The target is an Xcc1710-like domain-containing protein from Rhodospirillales.

Target sequence: MPGLDVTPLVPAGRKIIQAYGDGRFRVAGEAFETSILIWPERCVAWDAQSVADLDVDALHLAMTGPAAPVPHAEILIIGCGATFVAPPKGLREDLRARGIAVEWMDTGAACRTFNVLLGEDRRTAGAILAVD

Starting binder sequence: ESIVERVLRRRGYGPDSLEHRMFEHAPSDGSDSPESIEAARRAFLRLAGDDPRARARVERVARYALENGTSAGFFAIPAETRAEILR

The predicted pose of the binder on its target:
């Protein structure tokens, strides 16, 4: 069947991460020159530049506050930069106590994991640091 | 077992599959430049070793990445479509 379209098939409107690096992302054809917060249907610039910038209250507000997409994400993938470093002490526990399960990994793994989970029923968001 | 590992296993990509290993060993540089795609291709060929079928599947993934301008998007498409590309 050489006539079949080999372009990736994802649900319409889903924010697939297409590329990352050089301080940027390409998401559903749109360029971001910052870190990103991403949901299946929305991607926005995020001002965090390193693990030291992570703030549990700010992440909680971003995921569950009045501007957050609904239904709220059950899973937050955090991309911690170019190489894996241990999460800040207490961050995962504090977010879990607020109803958010954190998956912590380097940025490349976060992009791939977010894309894999786009087709799953459990709502997943990402907070992904840009990398060079 | 991470959530992505459970999902990949449910989709038929257990930890020994080439696809699962490619997911795990993808380079951290996710640039869609030809240079980055070539670097990923070389890394994946090391995973495939001397197995001609595995090496051919790696070459088809690299071709997909070049044609679509993305190495990161391959794992987001449905398993059936990935299998068709890898045929």
């Amino acid at each position: 069947m050489p006539g079949l379209d080999v372009t990736p098939l994802v649900p319409a409107g889903r924010k697939i991460i297409q590329a990352y690096g050089d301080g940027r992302f390409r998401v559903a054809g749109e360029a971001f020159e910052t870190s990103i917060l991403i949901w299946p249907e929305r991607c926005v610039a995020w001002d965090a530049q390193s693990v030291a910038d992570l703030d549990v209250d700010a992440l909680h507000l971003a995921m569950t506050g009045p501007a957050a997409p609904v239904p709220h994400a059950e899973i937050l993938i955090i991309g911690c930069g170019a190489t894996f470093v241990a999460p800040p002490k207490g961050l995962r526990e504090d977010l879990r106590a607020r109803g958010i399960a954190v998956e912590w990994m380097d940025t490349g793994a976060a992009c791939r994991t977010f894309n894999v989970l786009l087709g799953e029923d459990r709502r997943t968001a990402g907070a992904i640091l840009a990398v060079d | 077992e991470s959530i992505v590992e459970r999902v990949l296993r449910r989709r038929g990509y257990g930890p020994d599959s080439l696809e699962h290993r490619m997911f795990e060993h993808a380079p951290s540089d996710g640039s869609d430049s030809p240079e980055s795609i070539e670097a990923a291709r070389r890394a994946f060929l090391r995973l495939a070793g001397d197995d001609p079928r595995a090496r051919a599947r790696v070459e088809r993934v690299a071709r997909y990445a070049l044609e679509n301008g993305t190495s990161a998007g391959f794992f987001a498409i449905p398993a059936e479509t990935r299998a068709e590309i890898l045929r």

Every structure and binding outcome described here comes from computation, not from experiment.

Trial 1 puts lysine in place of Val7 in the binder's first helix, and the variant is predicted to bind far worse than the starting design. The valine rests against target Val116, Leu117 and Glu120, whereas the lysine variant cannot be placed reliably on the target. Although lysine could pair with the glutamate, its long, charged side chain probably fits poorly beside the nonpolar valine and leucine. The starting design remains the incumbent, the best design so far.

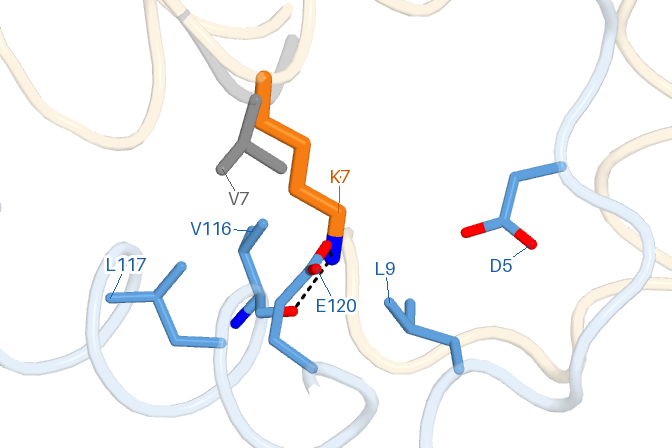
Lysine (orange) in place of binder Val7 (gray), with target residues including Val116, Leu117 and Glu120 in blue. Dashes in these pictures mark polar contacts in a single prediction; some don't hold up in repeat predictions, and the text doesn't count them.

Trial 2 combines arginine in place of Glu84 with alanine in place of Leu86, both in the binder's fifth helix, and is computed to be favorable. Neither position holds a steady target contact before or after. The binder shifts, gaining among other contacts a backbone hydrogen bond between its Ala72 and target Gln18, while losing bonds to target Arg112 and Asn115. The benefit appears indirect and cannot be assigned to either mutation. Both are carried forward.

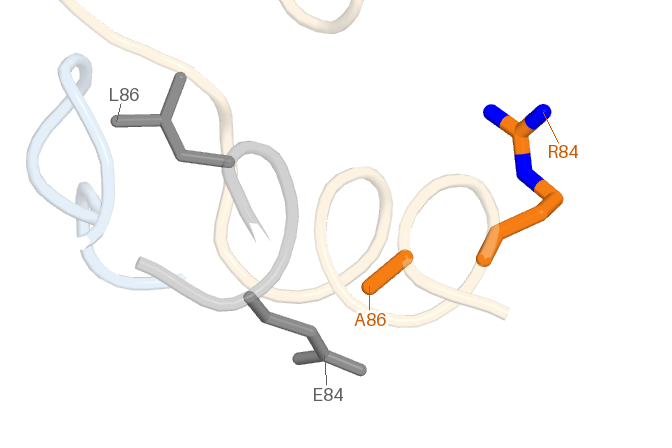
Arginine in place of binder Glu84 and alanine in place of Leu86, with no target residue near enough to draw.

In trial 3, the first helix takes alanine in place of Val7 and glutamine in place of Arg11, and the design is predicted to bind far better. Alanine keeps the contact with target Glu120 but gives up target Leu117. Glutamine preserves the hydrogen bond to the backbone of target Val116 and replaces the salt bridge to Glu120 with a hydrogen bond. In the shifted pose, binder Leu8 reaches target Val116, and binder Ser71 bonds to the backbone of target Gln18. Shorter side chains may let the helix seat more closely, though this trial does not separate their contributions. The double mutant becomes the incumbent.

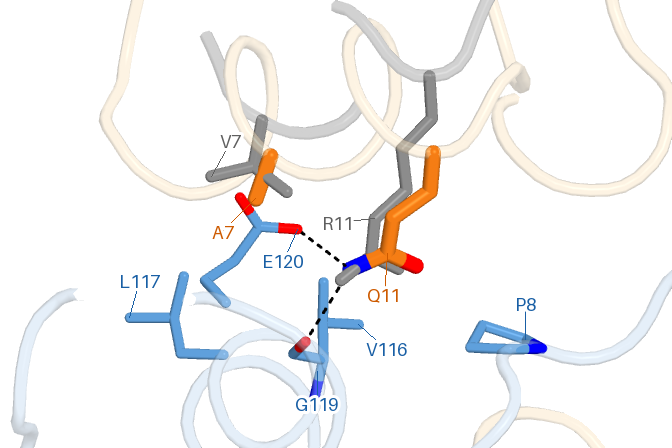
Alanine in place of binder Val7 and glutamine in place of Arg11, beside target Val116, Leu117 and Glu120.

Trial 4 introduces arginine in place of Gln11 and threonine in place of the loop residue Ser71, a pair computed to be strongly unfavorable. In the incumbent, Gln11 hydrogen-bonds to target Val116 and Glu120, and Ser71 uses both its backbone and its hydroxyl to hold the backbone of target Gln18. The variant yields no dependable pose. Added bulk could disturb either polar site, but the cause is unresolved, and neither mutation is kept.

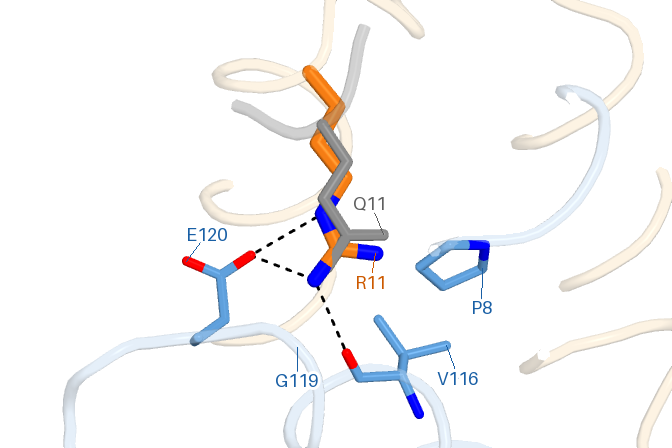
Arginine in place of binder Gln11, with target Pro8, Val116, Gly119 and Glu120.

With leucine in place of Gly30 in a loop and methionine in place of Arg82 in the fifth helix, the trial 5 design is predicted to bind worse. Leucine retains glycine's backbone pairing with target Tyr20 and adds packing against it. Methionine grazes target Pro8 and Leu9, where the arginine has no steady partner. However, the binder moves, trading several hydrogen bonds and bringing its Asp29 near the like-charged target Asp22. These changes may outweigh the added packing, and the incumbent stands.

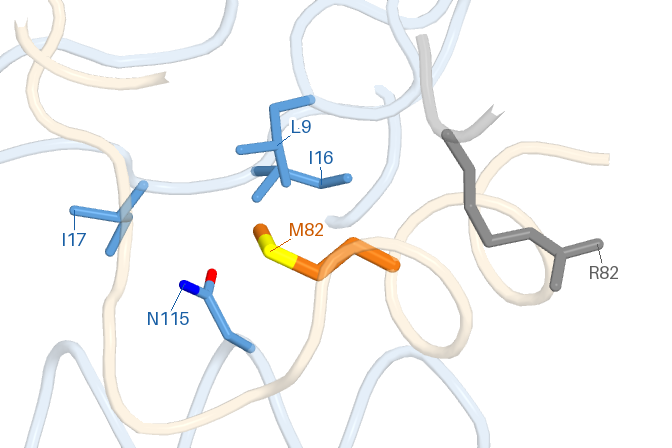
Methionine in place of binder Arg82, with target Leu9, Ile16, Ile17 and Asn115.

Trial 6 places alanine in place of Ser36 in the third helix and is computed to be favorable. Neither residue engages the target consistently, but the pose adjusts so that the backbone of binder Phe23 bonds to target Arg112 and binder Ala76 meets target Gln18. Alanine suits a helix better than serine and may steady the binder's fold, an inference the contacts cannot confirm. The mutation joins the incumbent.

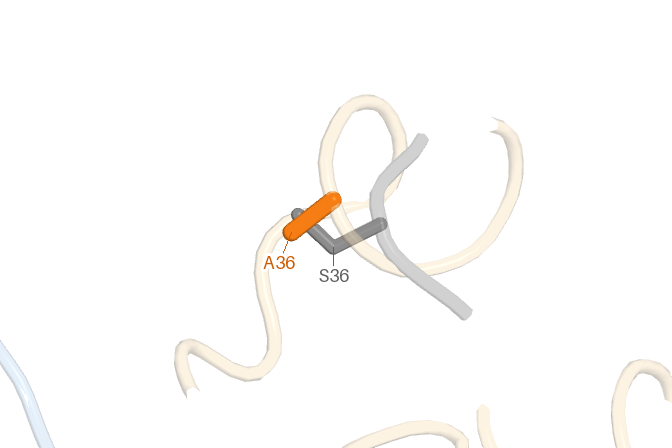
Alanine in place of binder Ser36, with no target residue within drawing range.

Alanine in place of Phe23 in the second helix, tested in trial 7, is computed to be highly unfavorable. The phenylalanine lies against target Arg112, Thr113 and Val116, and its backbone bonds to Arg112. Without the ring, no well-defined complex emerges. A methyl group presumably covers too little of this target helix, and Phe23 is retained.

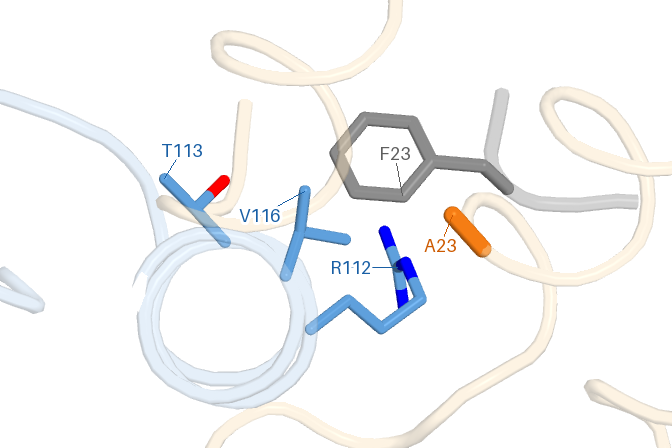
Alanine in place of binder Phe23, facing target Arg112, Thr113 and Val116.

Trial 8 puts tyrosine in place of Phe23, and the variant is predicted to bind much worse. Tyrosine still leans on target Arg112 and forms a hydrogen bond to Thr113, but the packing against Thr113 and Val116 disappears. The binder also shifts, losing the bond from its Ser31 to target Tyr20 and the contacts of its Phe75. Together with the alanine result, this suggests a site suited to a large, wholly nonpolar side chain. The incumbent is unchanged.

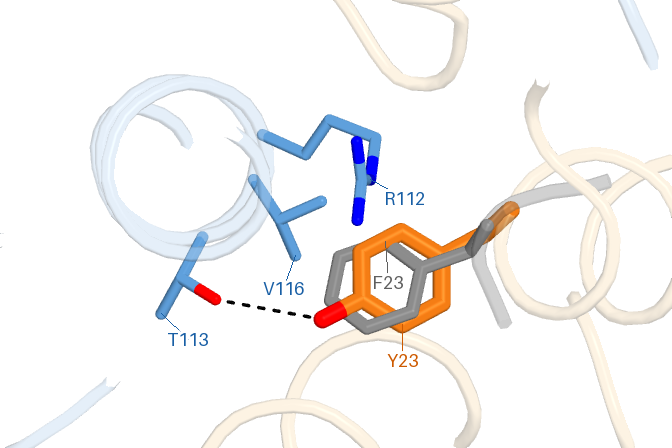
Tyrosine in place of binder Phe23, with target Arg112, Thr113 and Val116.

Trial 9 tests arginine in place of Gln11 on its own, and the mutation is computed to be strongly unfavorable. Locally, arginine looks well accommodated: it keeps the bond to the backbone of target Val116, forms a salt bridge with target Glu120 and reaches target Val6 and Pro8. Yet the pose changes, separating binder Val4 from target Thr113 and binder Leu8 from target Val116. The longer side chain probably gains its contacts at the expense of helix packing. Glutamine stays, and this reversal indicates that it contributes to the gain in trial 3.

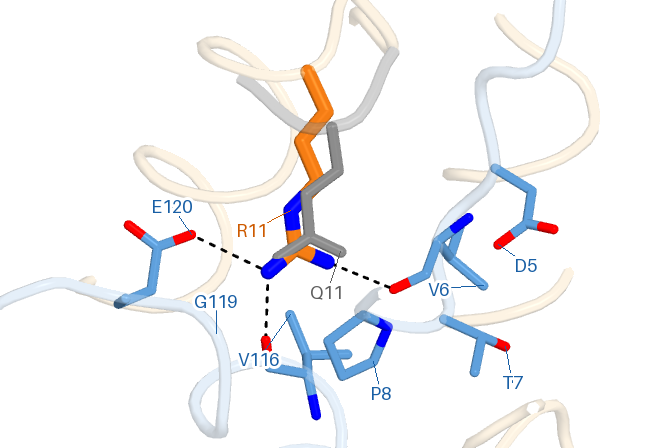
Arginine in place of binder Gln11, among target Val6, Thr7, Pro8, Val116 and Glu120.

In trial 10, serine in place of Gly73 in a binder loop gives a design predicted to bind better. Glycine has no lasting target contact, and serine only brushes target Arg112, while binder Thr70 loses its hydrogen bond to the backbone of target Gln18. The contacts do not explain the gain, although serine may make the loop less flexible. This variant becomes the incumbent.

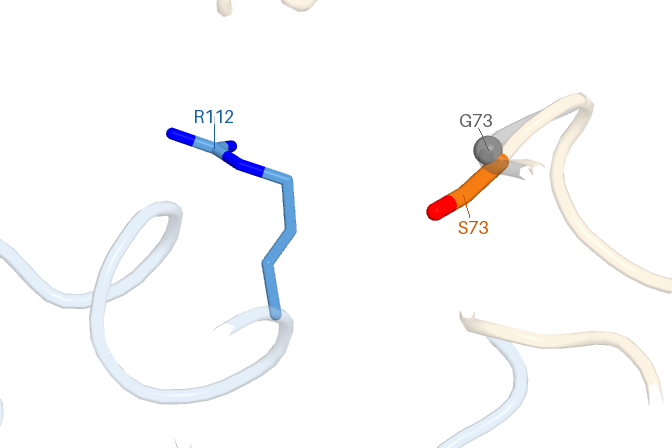
Serine in place of binder Gly73, near target Arg112.

Trial 11 introduces valine in place of Ser28, a loop mutation computed to be very unfavorable. The backbone hydrogen bond from this position to target Tyr20 survives, but the binder repositions. Its Phe74 gains contact with target Gln18 and Tyr20, while its Ser71 loses a bond to Gln18 and packing against target Ala19, and its Phe23 loses the bond to target Arg112. A branched, nonpolar side chain may alter the shape of the loop. Serine is kept.

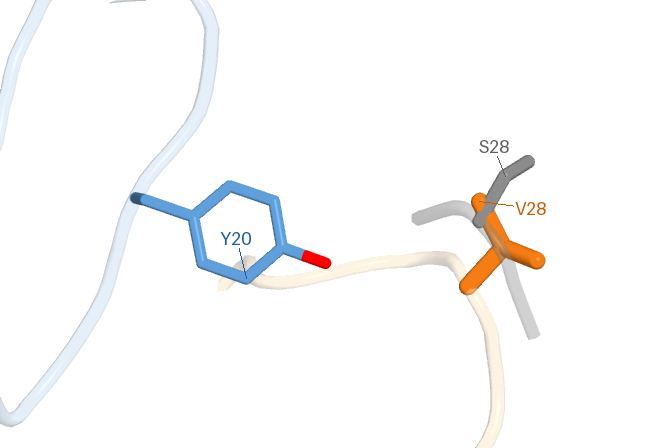
Valine in place of binder Ser28, next to target Tyr20.

The trial 12 variant, with threonine in place of Asp32 in the same loop, is predicted to bind worse. Aspartate sits against target Ala19 and forms a salt bridge with target Arg26. Threonine makes only marginal contact with Ala19 and, being neutral, cannot replace the charge pair. That loss is the likely cause, and the incumbent keeps Asp32.

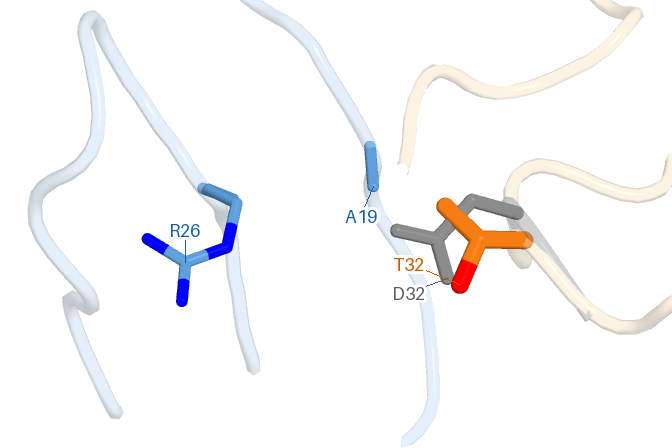
Threonine in place of binder Asp32, with target Ala19 and Arg26.

Trial 13 puts isoleucine in place of Gln11 and is computed to be unfavorable by a wide margin. The glutamine amide bonds to both target Glu120 and the backbone of target Val116. Isoleucine has no polar side-chain group and merely skims Glu120, and in the altered pose binder Phe75 loses its hold on target Asn115 and Val116. The site appears to need a hydrogen-bond donor, and the mutation is discarded.

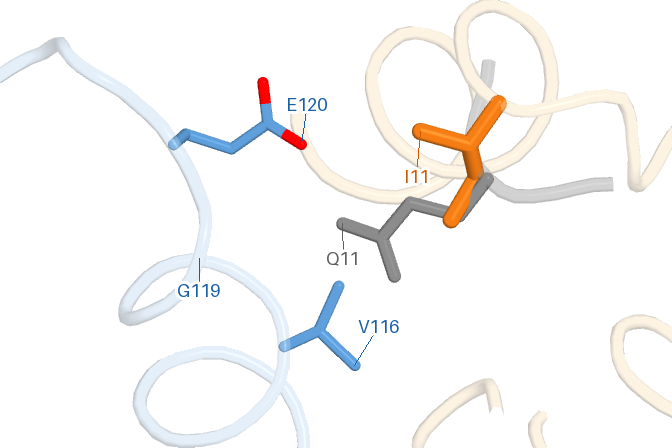
Isoleucine in place of binder Gln11, beside target Val116, Gly119 and Glu120.

With asparagine in place of Gln11 in trial 14, the design is predicted to bind far worse. Asparagine offers the same amide on a side chain one carbon shorter. It still bonds to target Glu120 but misses the backbone of target Val116, and binder Val4 and Leu8 also lose contact with Val116. Glutamine remains in the incumbent and seems to combine suitable reach and chemistry, with arginine too long, asparagine too short and isoleucine unable to form the bonds.

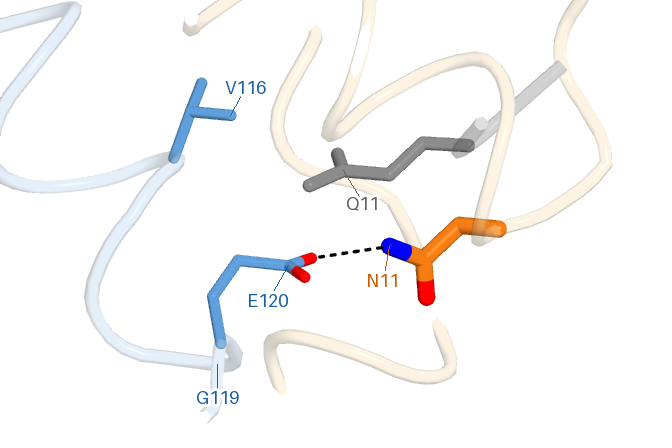
Asparagine in place of binder Gln11, with target Val116, Gly119 and Glu120.

Trial 15 tests lysine in place of the loop residue Phe75, which is computed to be strongly unfavorable. Phenylalanine covers target Val116 and bonds through its backbone to target Asn115. Lysine maintains neither interaction, and as the binder shifts its Ala76 parts from target Gln18. A flexible, charged side chain is probably a poor substitute for a ring on this nonpolar patch. The incumbent holds.

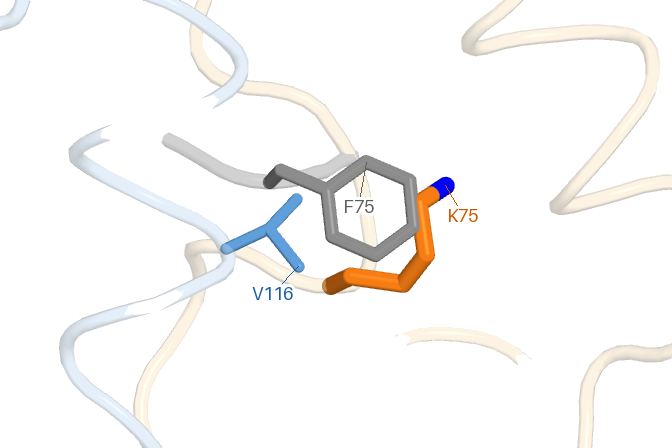
Lysine in place of binder Phe75, shown with target Val116.

Trial 16 pairs arginine in place of Ile3 in the first helix with tyrosine in place of Ala26 in a loop, and the variant is predicted to bind much worse. The isoleucine nestles among target Ile75, Glu103, Leu117 and Arg122, and the alanine touches target Arg112. The variant has no trustworthy pose. Arginine may bring an unwelcome charge to a partly nonpolar site near Arg122, or tyrosine may crowd Arg112, and the trial cannot distinguish these. Both mutations are dropped.

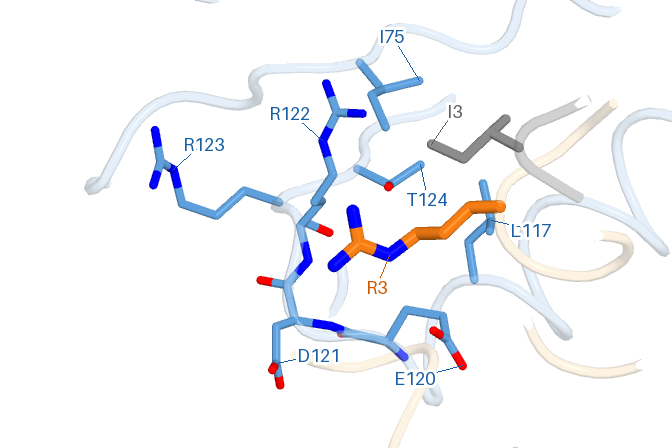
Arginine in place of binder Ile3, with target residues including Ile75, Leu117 and Arg122.

In trial 17, arginine in place of Ala7 and glutamate in place of Ser73 are together computed to be highly unfavorable. The incumbent's alanine contacts target Glu120, and its serine lightly touches target Arg112. Each new side chain would therefore lie near an opposite charge, yet no reliable binding arrangement is found. Crowding at position 7 would be consistent with the lysine result, but the glutamate may also contribute. Neither is carried forward.

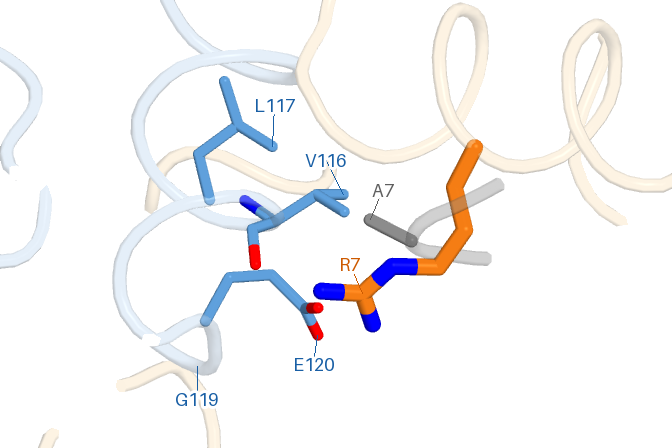
Arginine in place of binder Ala7, with target Val116, Leu117, Gly119 and Glu120.

Trial 18 introduces tyrosine in place of Ser28, and the design is predicted to bind far worse. The backbone hydrogen bond to target Tyr20 gives way to a glancing contact, and binder Phe23 slips off target Thr113. Because valine keeps that bond and also fares poorly, the bond alone cannot account for both results. The loop more likely depends on a small or similarly serine-like residue here, and Ser28 stays.

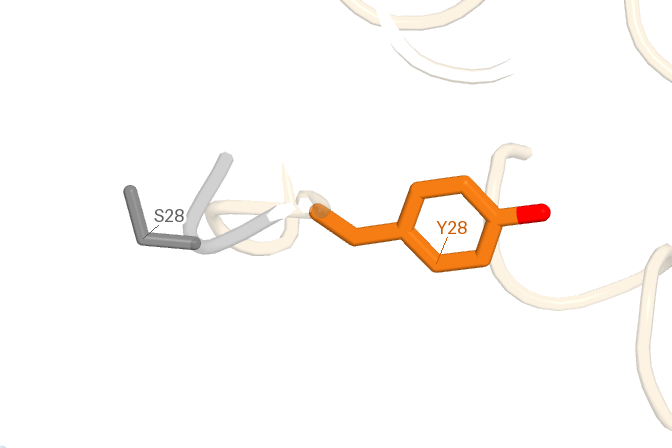
Tyrosine in place of binder Ser28, with no target residue close enough to show.

Trial 19 combines isoleucine in place of Ala7 with arginine in place of the loop residue Ala76, and is computed to be strongly unfavorable. The alanines lie against target Glu120 and Gln18, respectively, and with both enlarged the binder cannot be positioned with confidence. Either site may lack room, although neither mutation is isolated. The incumbent is retained.

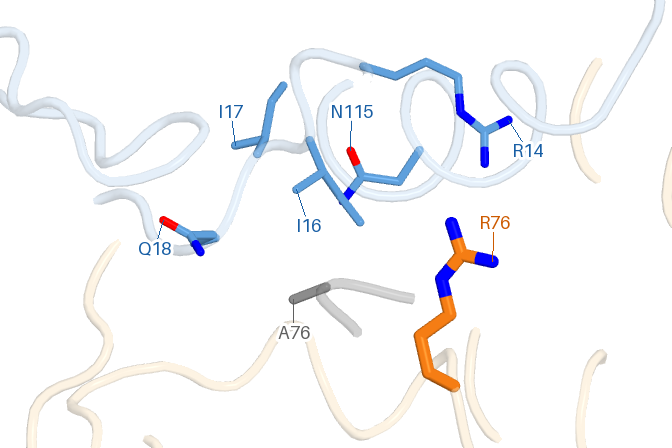
Arginine in place of binder Ala76, with target residues including Ile16, Gln18 and Asn115.

The best design overall is the incumbent established in trial 10, which has a confidently modelled interface and is predicted to bind far better than the starting design. It carries alanine in place of Val7, Ser36 and Leu86, glutamine in place of Arg11, serine in place of Gly73 and arginine in place of Glu84.

Final binder sequence: ESIVERALRRQGYGPDSLEHRMFEHAPSDGSDSPEAIEAARRAFLRLAGDDPRARARVERVARYALENGTSASFFAIPAETRARIAR

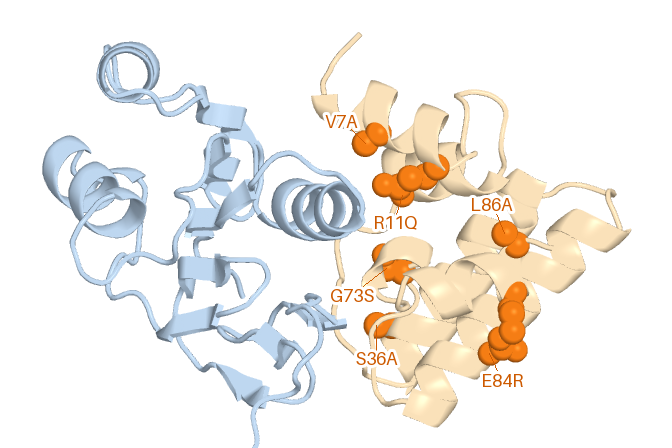
The whole final complex, with the target in pale blue, the binder in pale orange and side chains that differ from the start as orange spheres.

The predictions favor a binder that covers the target helix from Arg112 to Leu117 with nonpolar side chains. Binder Ile3, Val4 and Leu8 supply aliphatic packing, and Phe23 and Phe75 supply aromatic rings, with the evidence most direct for the phenylalanines. Near target Glu120, which forms a salt bridge with binder Arg10, the preferred combination is a small residue at binder position 7 and glutamine at position 11, whose amide reaches both that glutamate and the backbone of target Val116.

Along the target strand from Gln18 to Tyr20, the predictions favor compact loop residues that form hydrogen bonds, namely binder Ser28, Gly30, Ser31 and Ser71, together with an acidic residue at position 32 to pair with target Arg26. Binder Ala36, Ser73 and the Arg84 and Ala86 pair appear to help indirectly. The computed outcomes argue against lysine at binder position 7 or 75, removing or hydroxylating the ring at 23, enlarging residue 28, and changing the length or polarity of residue 11. Bulkier residues at positions 3, 26, 30, 71 and 76 are suspect only from paired mutations. An added salt bridge or hydrogen bond is not expected to help when it displaces the nonpolar packing around it.